The target was Hcp from Acidobacteriota, the protein whose rings stack into the tube of the type VI secretion system.

Target sequence: MAIADMFLKVQGVTGEAGDAEHKGEIEVVSWSWGMQASTSVATGQATGKATINELHIVKRVDQSSPTLMTYLRSNKRISQAQLTVRKAGKEPLEYFKIELENVRVTSFKAESEGPELVEHVCLGFSKVTVSYTPQDATGARGGGANVFVADVHSGS

The starting binder was an 80-residue minibinder: GTLRISRDGDIMTKLWESDKGTLSRRVVLLQKKNNFVRLNAEFSVDKDGNRTLEMSGRPLEDISEEEATRIALEIINAPN

Here is the predicted structure of the unmutated complex.
């Protein structure tokens, strides 16, 4: 039995994760996120506001799929969503998290990838918090979380 | 350019800085068992000063711990 290690919790949405710590969350196949900013090389000054991209999730079809479609169609405001990346094992560690506030489903695409049905879901938001918890040389917790926070509307 | 490699638990980090001002950082996470997760974080600055951060996570295929370690070392040791 494969052990899922990436989970997406979306307020009001039930997925099919069976994990004891993430029961009912969405199992995530892959994800991507990024941001960019322009800076003039000649002056060293930023030429525009940083652009914070939406969170892109790849997941398999599950019971969350029709709920997410409904939320897209209705432009539902979701108070919170959280992506958790966990190292499984004897000492499991949730070493990387992306927390989102004031979330909306902005895109939903279903497609077949060979024998599998996958869904691409994009989440827009007004605030993002990225957390990384370091590991020591053995892979156990090596310190407290390092945190990045940005408010998309305020430019911070 | 300059190459720096460091290790923090199951995380191996490769930092490469080109003579043209491009800076890249690649992070490879090694987890035991069949559910290896590849957390990639790449930060770059192009010749015009545009800064980009791209992050992603995906599982590696079902492979042995030894093979996953070999792949991670190849990525860290590869020329930029």

The site in question lay along the target's strand residues V29 to A37 and the following loop, with M6, R60, V85, Y95 and F96 on other strands. All structures and rankings here were computed, so any statement about binding is a prediction with no affinity measurement behind it. Each trial was compared with the parent, meaning the best design up to that point. The starting design had no reliable pose on the target.

Trial 1 tried M55E in the binder's fifth strand, and it ranked worse. A flexible hydrophobic side chain became a charged one, but neither version had a trustworthy placement, so no contact could explain the drop.

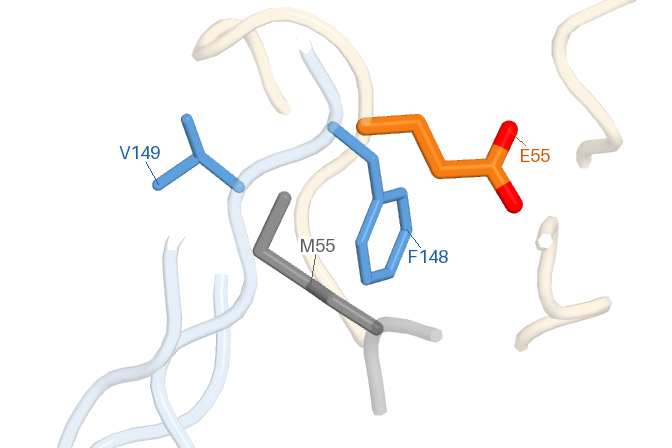
M55E near target F148 and V149, with the old binder laid onto the new pose; in close-ups the old side chain is gray, the new one orange and target residues blue. These views use one predicted model apiece and draw its polar contacts as dashes; the description keeps to bonds found in a majority of the models.

Trial 2, I11V/N50H/S56K, also ranked worse. It shortened a side chain in the binder's second strand and put an imidazole and a long cation into the fifth. The pose remained uncertain, and the effects could not be separated.

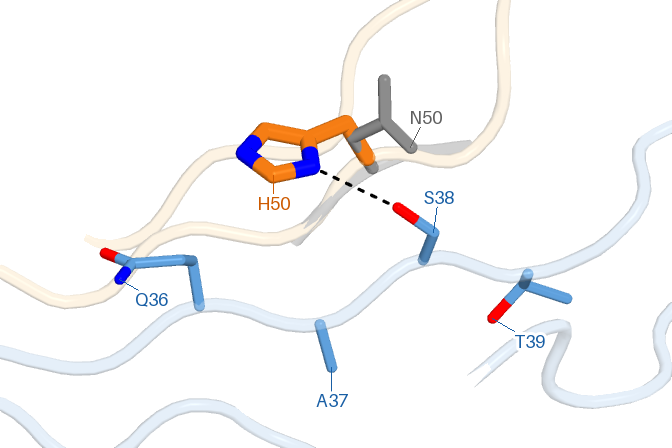
N50H with target Q36, A37, S38 and T39.

G57P, in trial 3, ranked below the parent. Proline has no backbone NH and generally fits strands poorly, which may have mattered in the fifth strand, though there was no dependable complex to check this against.

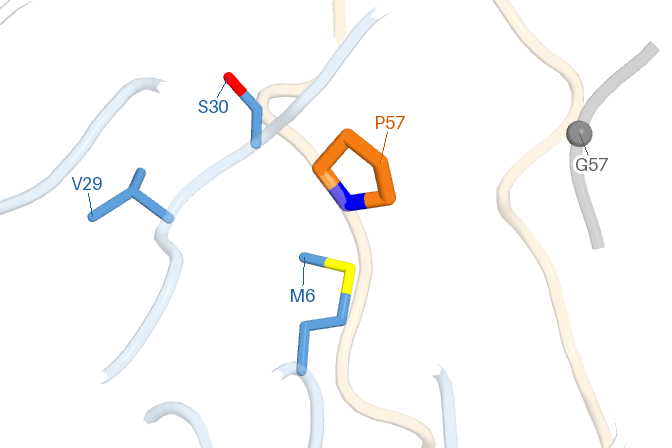
G57P with target M6, V29 and S30, the old binder laid onto the new pose.

Trial 4 combined I11L/Q31N/K47Y/D48N and ranked worse. Conservative swaps in the second and third strands came with the removal of both charges from a pair of loop residues. Again no convincing pose emerged to show which mattered.

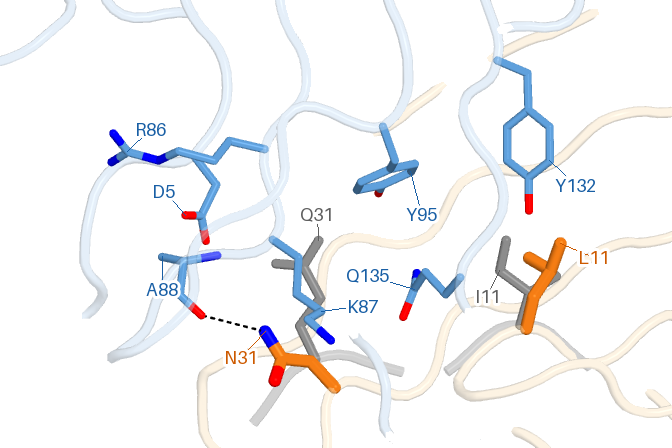
Q31N and I11L with target D5, R86, K87, A88, Y95, Y132 and Q135.

With L53Q in trial 5, the ranking was again worse. The fifth strand traded a hydrophobic side chain for a polar amide, and the binder's placement stayed unresolved.

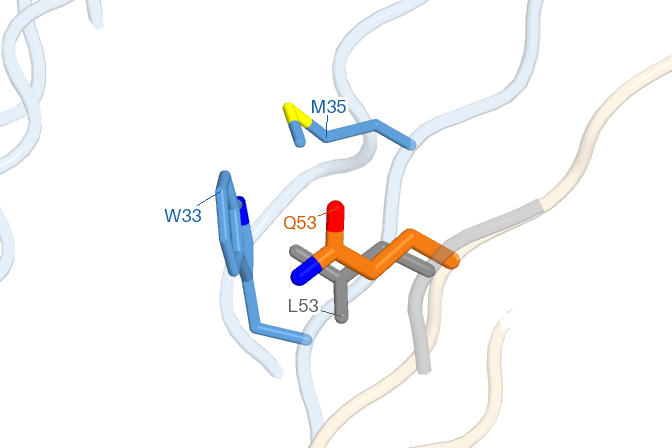
L53Q with target W33 and M35.

Trial 6, D8N/L53Y/S56M/G57F, ranked worse too. It neutralized a charge in the first strand and added considerable bulk to the fifth, without producing a pose firm enough to interpret. The starting design remained the parent.

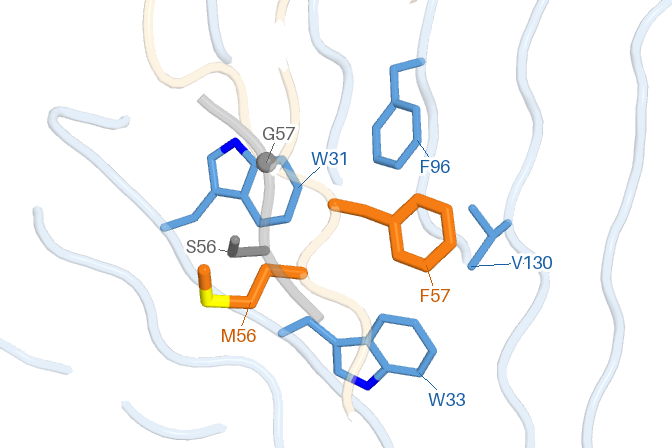
G57F and S56M with target W31, W33, F96 and V130, the old binder laid onto the new pose.

Trial 7 made the single mutation P59A and ranked better. The binder now had a credible pose, in which A59 formed a backbone-to-backbone hydrogen bond with target V29. Further along the same strand, binder R51 paired with the backbone of target A37, while binder L29 and L39 lay against target Y95.

Alanine restores the NH that proline lacks and lets the backbone extend more freely. The likely explanation was that the fifth strand could now pair with the target's strand, joining the two sheets edge to edge. P59A was carried forward.

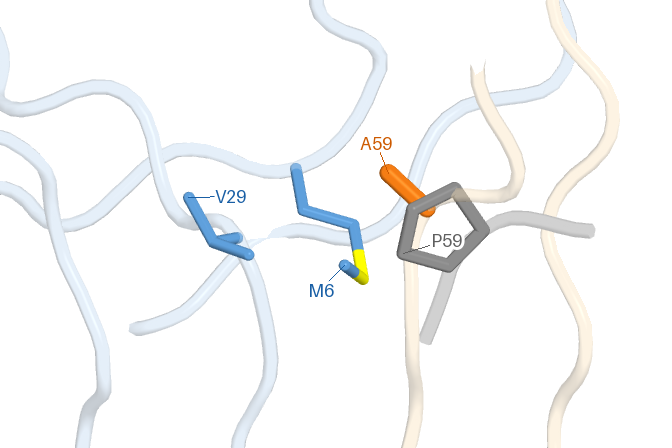
P59A with target M6 and V29.

In trial 8, L29Y/L39R/R51H ranked worse than this new parent. The pose became unreliable again. Binder L29 had rested on target Y95, L39 on W31, V85 and Y95, and R51 had shared in the backbone pairing. Burying arginine among nonpolar side chains seemed the most obvious cost, but the larger tyrosine or the histidine could also have contributed.

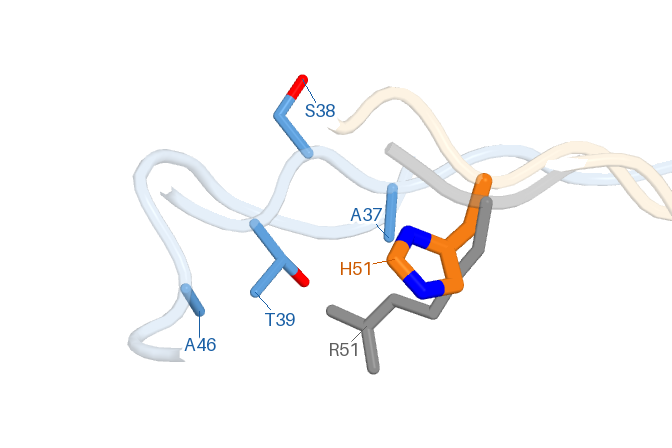
R51H with target A37, S38, T39 and A46.

Trial 9 introduced S6I/S24N/K32D/L73E and ranked far better. Neither S6 nor K32 had kept a consistent contact, whereas the new I6 in the first strand packed against target Q135, and D32 in the third against target I3. Positions 24 and 73, in the third strand and the helix, had no lasting contact before or after.

The pose also shifted, and binder N35 lost its hydrogen bond to the backbone of target I3. The gain may have come from added packing, the move toward negative charge or the new placement, and no single mutation could be credited. All four were kept.

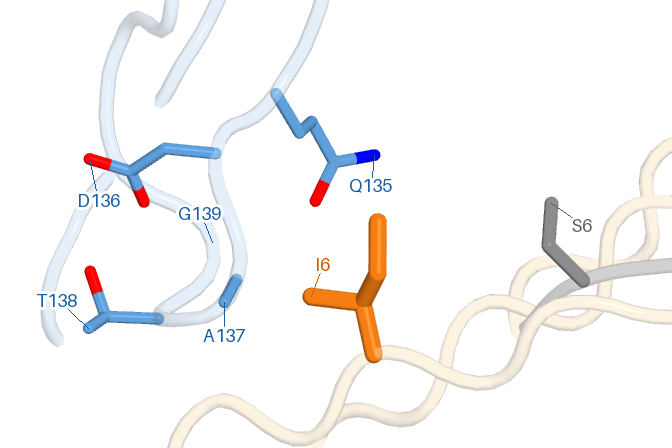
S6I with target Q135, D136, A137, T138 and G139, the old binder laid onto the new pose.

V37I/R38L/I75T, in trial 10, ranked better again. In the fourth strand, V37 had touched only target M6, while I37 also reached D5 and V85. Isoleucine keeps valine's strand-friendly branching and adds a carbon, so it plausibly filled this largely nonpolar spot more fully. Position 38 and helix position 75 stayed out of regular contact, though effects on the fold could not be excluded. Binder N50 lost a hydrogen bond to the backbone of target T39. This design became the parent.

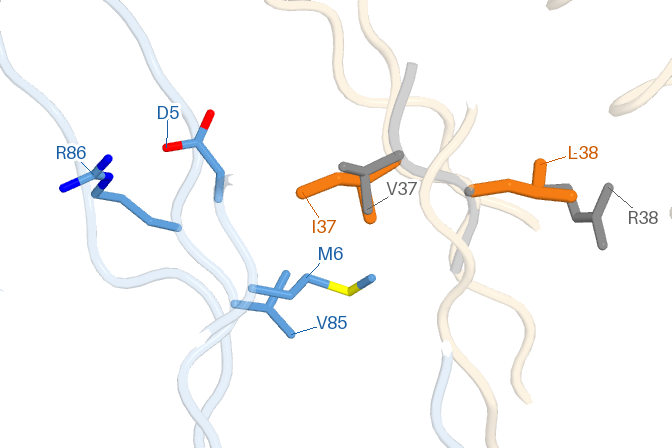
V37I and R38L with target D5, M6, V85 and R86.

Trial 11 tested R26V, which ranked about the same. Neither side chain at this third-strand position engaged the target consistently, in keeping with the lack of effect. The parent was retained.

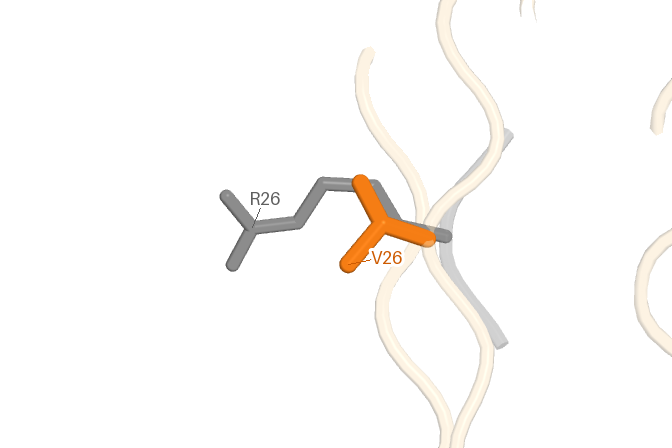
R26V, with no target residue close enough to be drawn.

Trial 12, D10E/L39R/D48E, ranked far worse. In the loops, D10 had only grazed target Q135 and the longer E10 formed a salt bridge with K87, while E48 packed on V41 just as D48 had. In the fourth strand, R39 kept leucine's contact with target Y95 but lost V85.

The new salt bridge did not rescue the design. L39R had now appeared in two losing combinations, suggesting that this hydrophobic patch disfavored a charge, although the mutation was never tested alone.

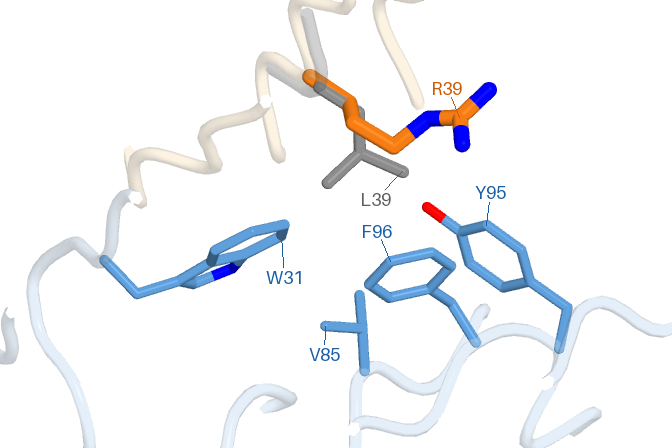
L39R with target W31, V85, Y95 and F96.

For L30Y/I37D/L53V/E54R in trial 13, the result was a far worse ranking. Binder L30, in the third strand, had packed on target Y95; tyrosine added K87 and Q135, hydrogen bonding to the latter. V53 preserved leucine's backbone bond and packing with target M35, and position 54 only brushed W33 and G34 either way.

The clearest damage was at position 37, where isoleucine's packing on D5, M6 and V85 gave way to an aspartate close to target D5. Lost hydrophobic contact plus charge repulsion probably outweighed anything the tyrosine offered.

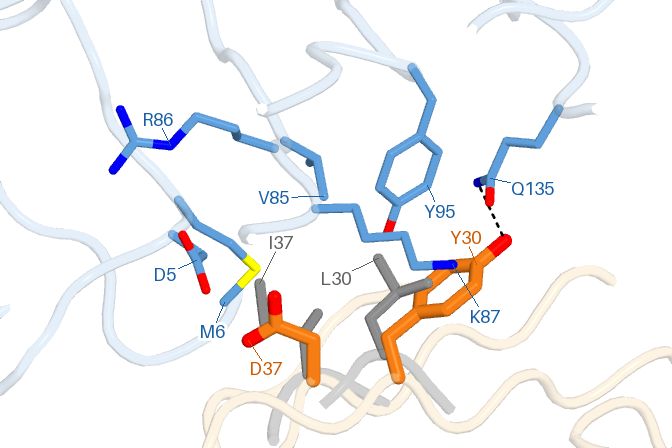
L30Y and I37D with target D5, M6, V85, R86, K87, Y95 and Q135.

Trial 14 brought in L39F/G49H/E61R and ranked worse. F39 kept target Y95 and reached W31 and F96, but gave up V85. H49 leaned on target V41 in place of glycine's backbone hydrogen bond to T39, and binder D48 lost its own V41 contact. At the far end of the fifth strand, E61's salt bridge with target R60 was replaced by two arginines close together. That reversal was a plausible cause, so the trial did not establish whether phenylalanine itself suited position 39.

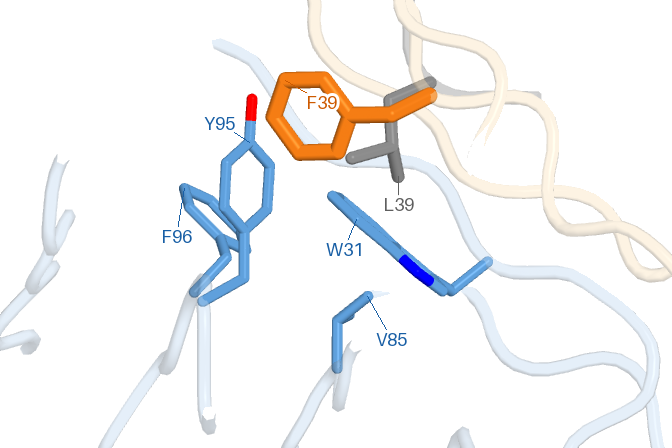
L39F with target W31, V85, Y95 and F96.

N35D/N50D/R58M, in trial 15, ranked level with the parent. D35 in the fourth strand touched target A2, where asparagine had had no stable partner. D50 and M58 packed on target S38 and S30 as their predecessors had, so the charge at those positions appeared to matter little. Binder E61 gained contact with target I3, while the D48 contact with V41 and the G49 bond to T39 disappeared. The mutations were not kept.

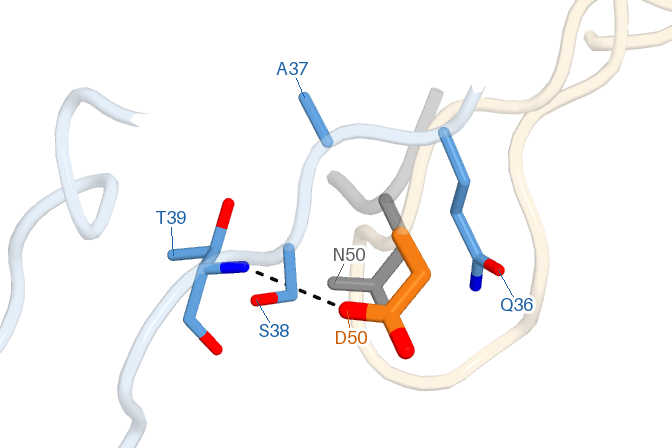
N50D with target Q36, A37, S38 and T39.

Trial 16, D32S/G49R/R51H, left the ranking essentially unchanged. D32, which packed on target A88 in this parent, became a serine that only skimmed D5 and A88. R49 lost glycine's bond to T39 and lightly touched A37, S38, T39 and V41. H51 kept the backbone pairing with A37 but dropped arginine's hydrogen bonds to S38 and T39. Binder I11 gained target G89, while D48 and N50 lost their packing.

So much change at no net cost suggested that contacts around this target loop were dispensable while the strands stayed paired. It also made R51H a less likely culprit in trial 8. The parent stayed.

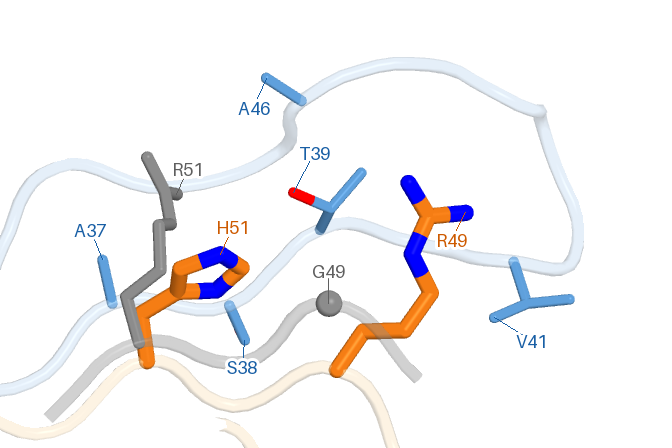
R51H and G49R with target A37, S38, T39, V41 and A46.

In trial 17, S56V ranked about the same as the parent. Serine had packed on target S32, whereas valine made only glancing contact with W31 and S32. Binder N50 gained a hydrogen bond to S38, and the D48 and G49 contacts with V41 and T39 were lost. Valine's greater strand propensity brought no evident benefit, and it was not adopted.

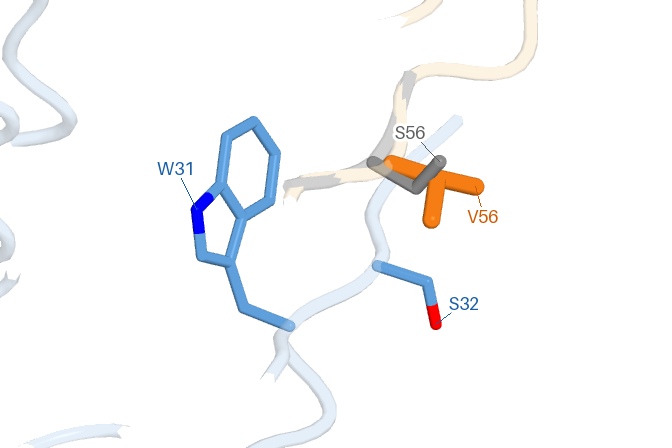
S56V with target W31 and S32.

The best design overall was the one from trial 10, carrying S6I/S24N/K32D/V37I/R38L/P59A/L73E/I75T. It ranked far better than the start and had a confidently predicted interface.

Final sequence: GTLRIIRDGDIMTKLWESDKGTLNRRVVLLQDKNNFILLNAEFSVDKDGNRTLEMSGRALEDISEEEATRIAEETINAPN

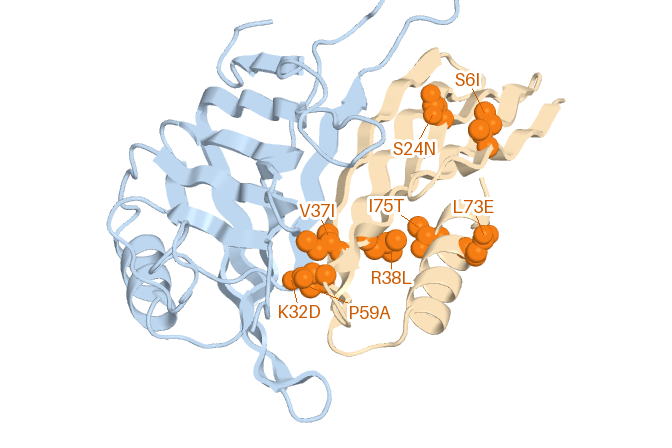
The whole final complex, with the target pale blue, the binder pale orange and side chains that differ from the start as orange spheres.

Above all, the predictions favored an uninterrupted edge strand. Binder R51, L53, M55, G57 and A59 paired through their backbones with target A37, M35, W33, W31 and V29, respectively. Proline was best avoided here: removing it at 59 was the only single mutation that improved the ranking, and adding it at 57 ranked worse. Glycine was the safest choice at 57, though alternatives were tried only before a reliable pose existed.

The models also favored hydrophobic side chains beside that pairing. M55 covered target W31, W33 and F96, and L53 lay on M35, which fit in hindsight with the worse rankings of M55E and L53Q. From neighboring strands, I37 met target D5, M6 and V85, L39 met V85 and Y95, and L30 met Y95. Aliphatic residues were the best-supported choice at these positions, while an acid at 37 or arginine at 39 appeared only in designs that ranked worse.

At the rim, the predictions favored keeping an acid at binder position 61, opposite target R60. Positions 26, 32, 35, 49 to 51, 56 and 58 accepted at least one substitution with little net change. Extra polar contacts at the periphery did not make up for disturbing the hydrophobic patch, so the strand pairing and the packing beside it were the features to protect.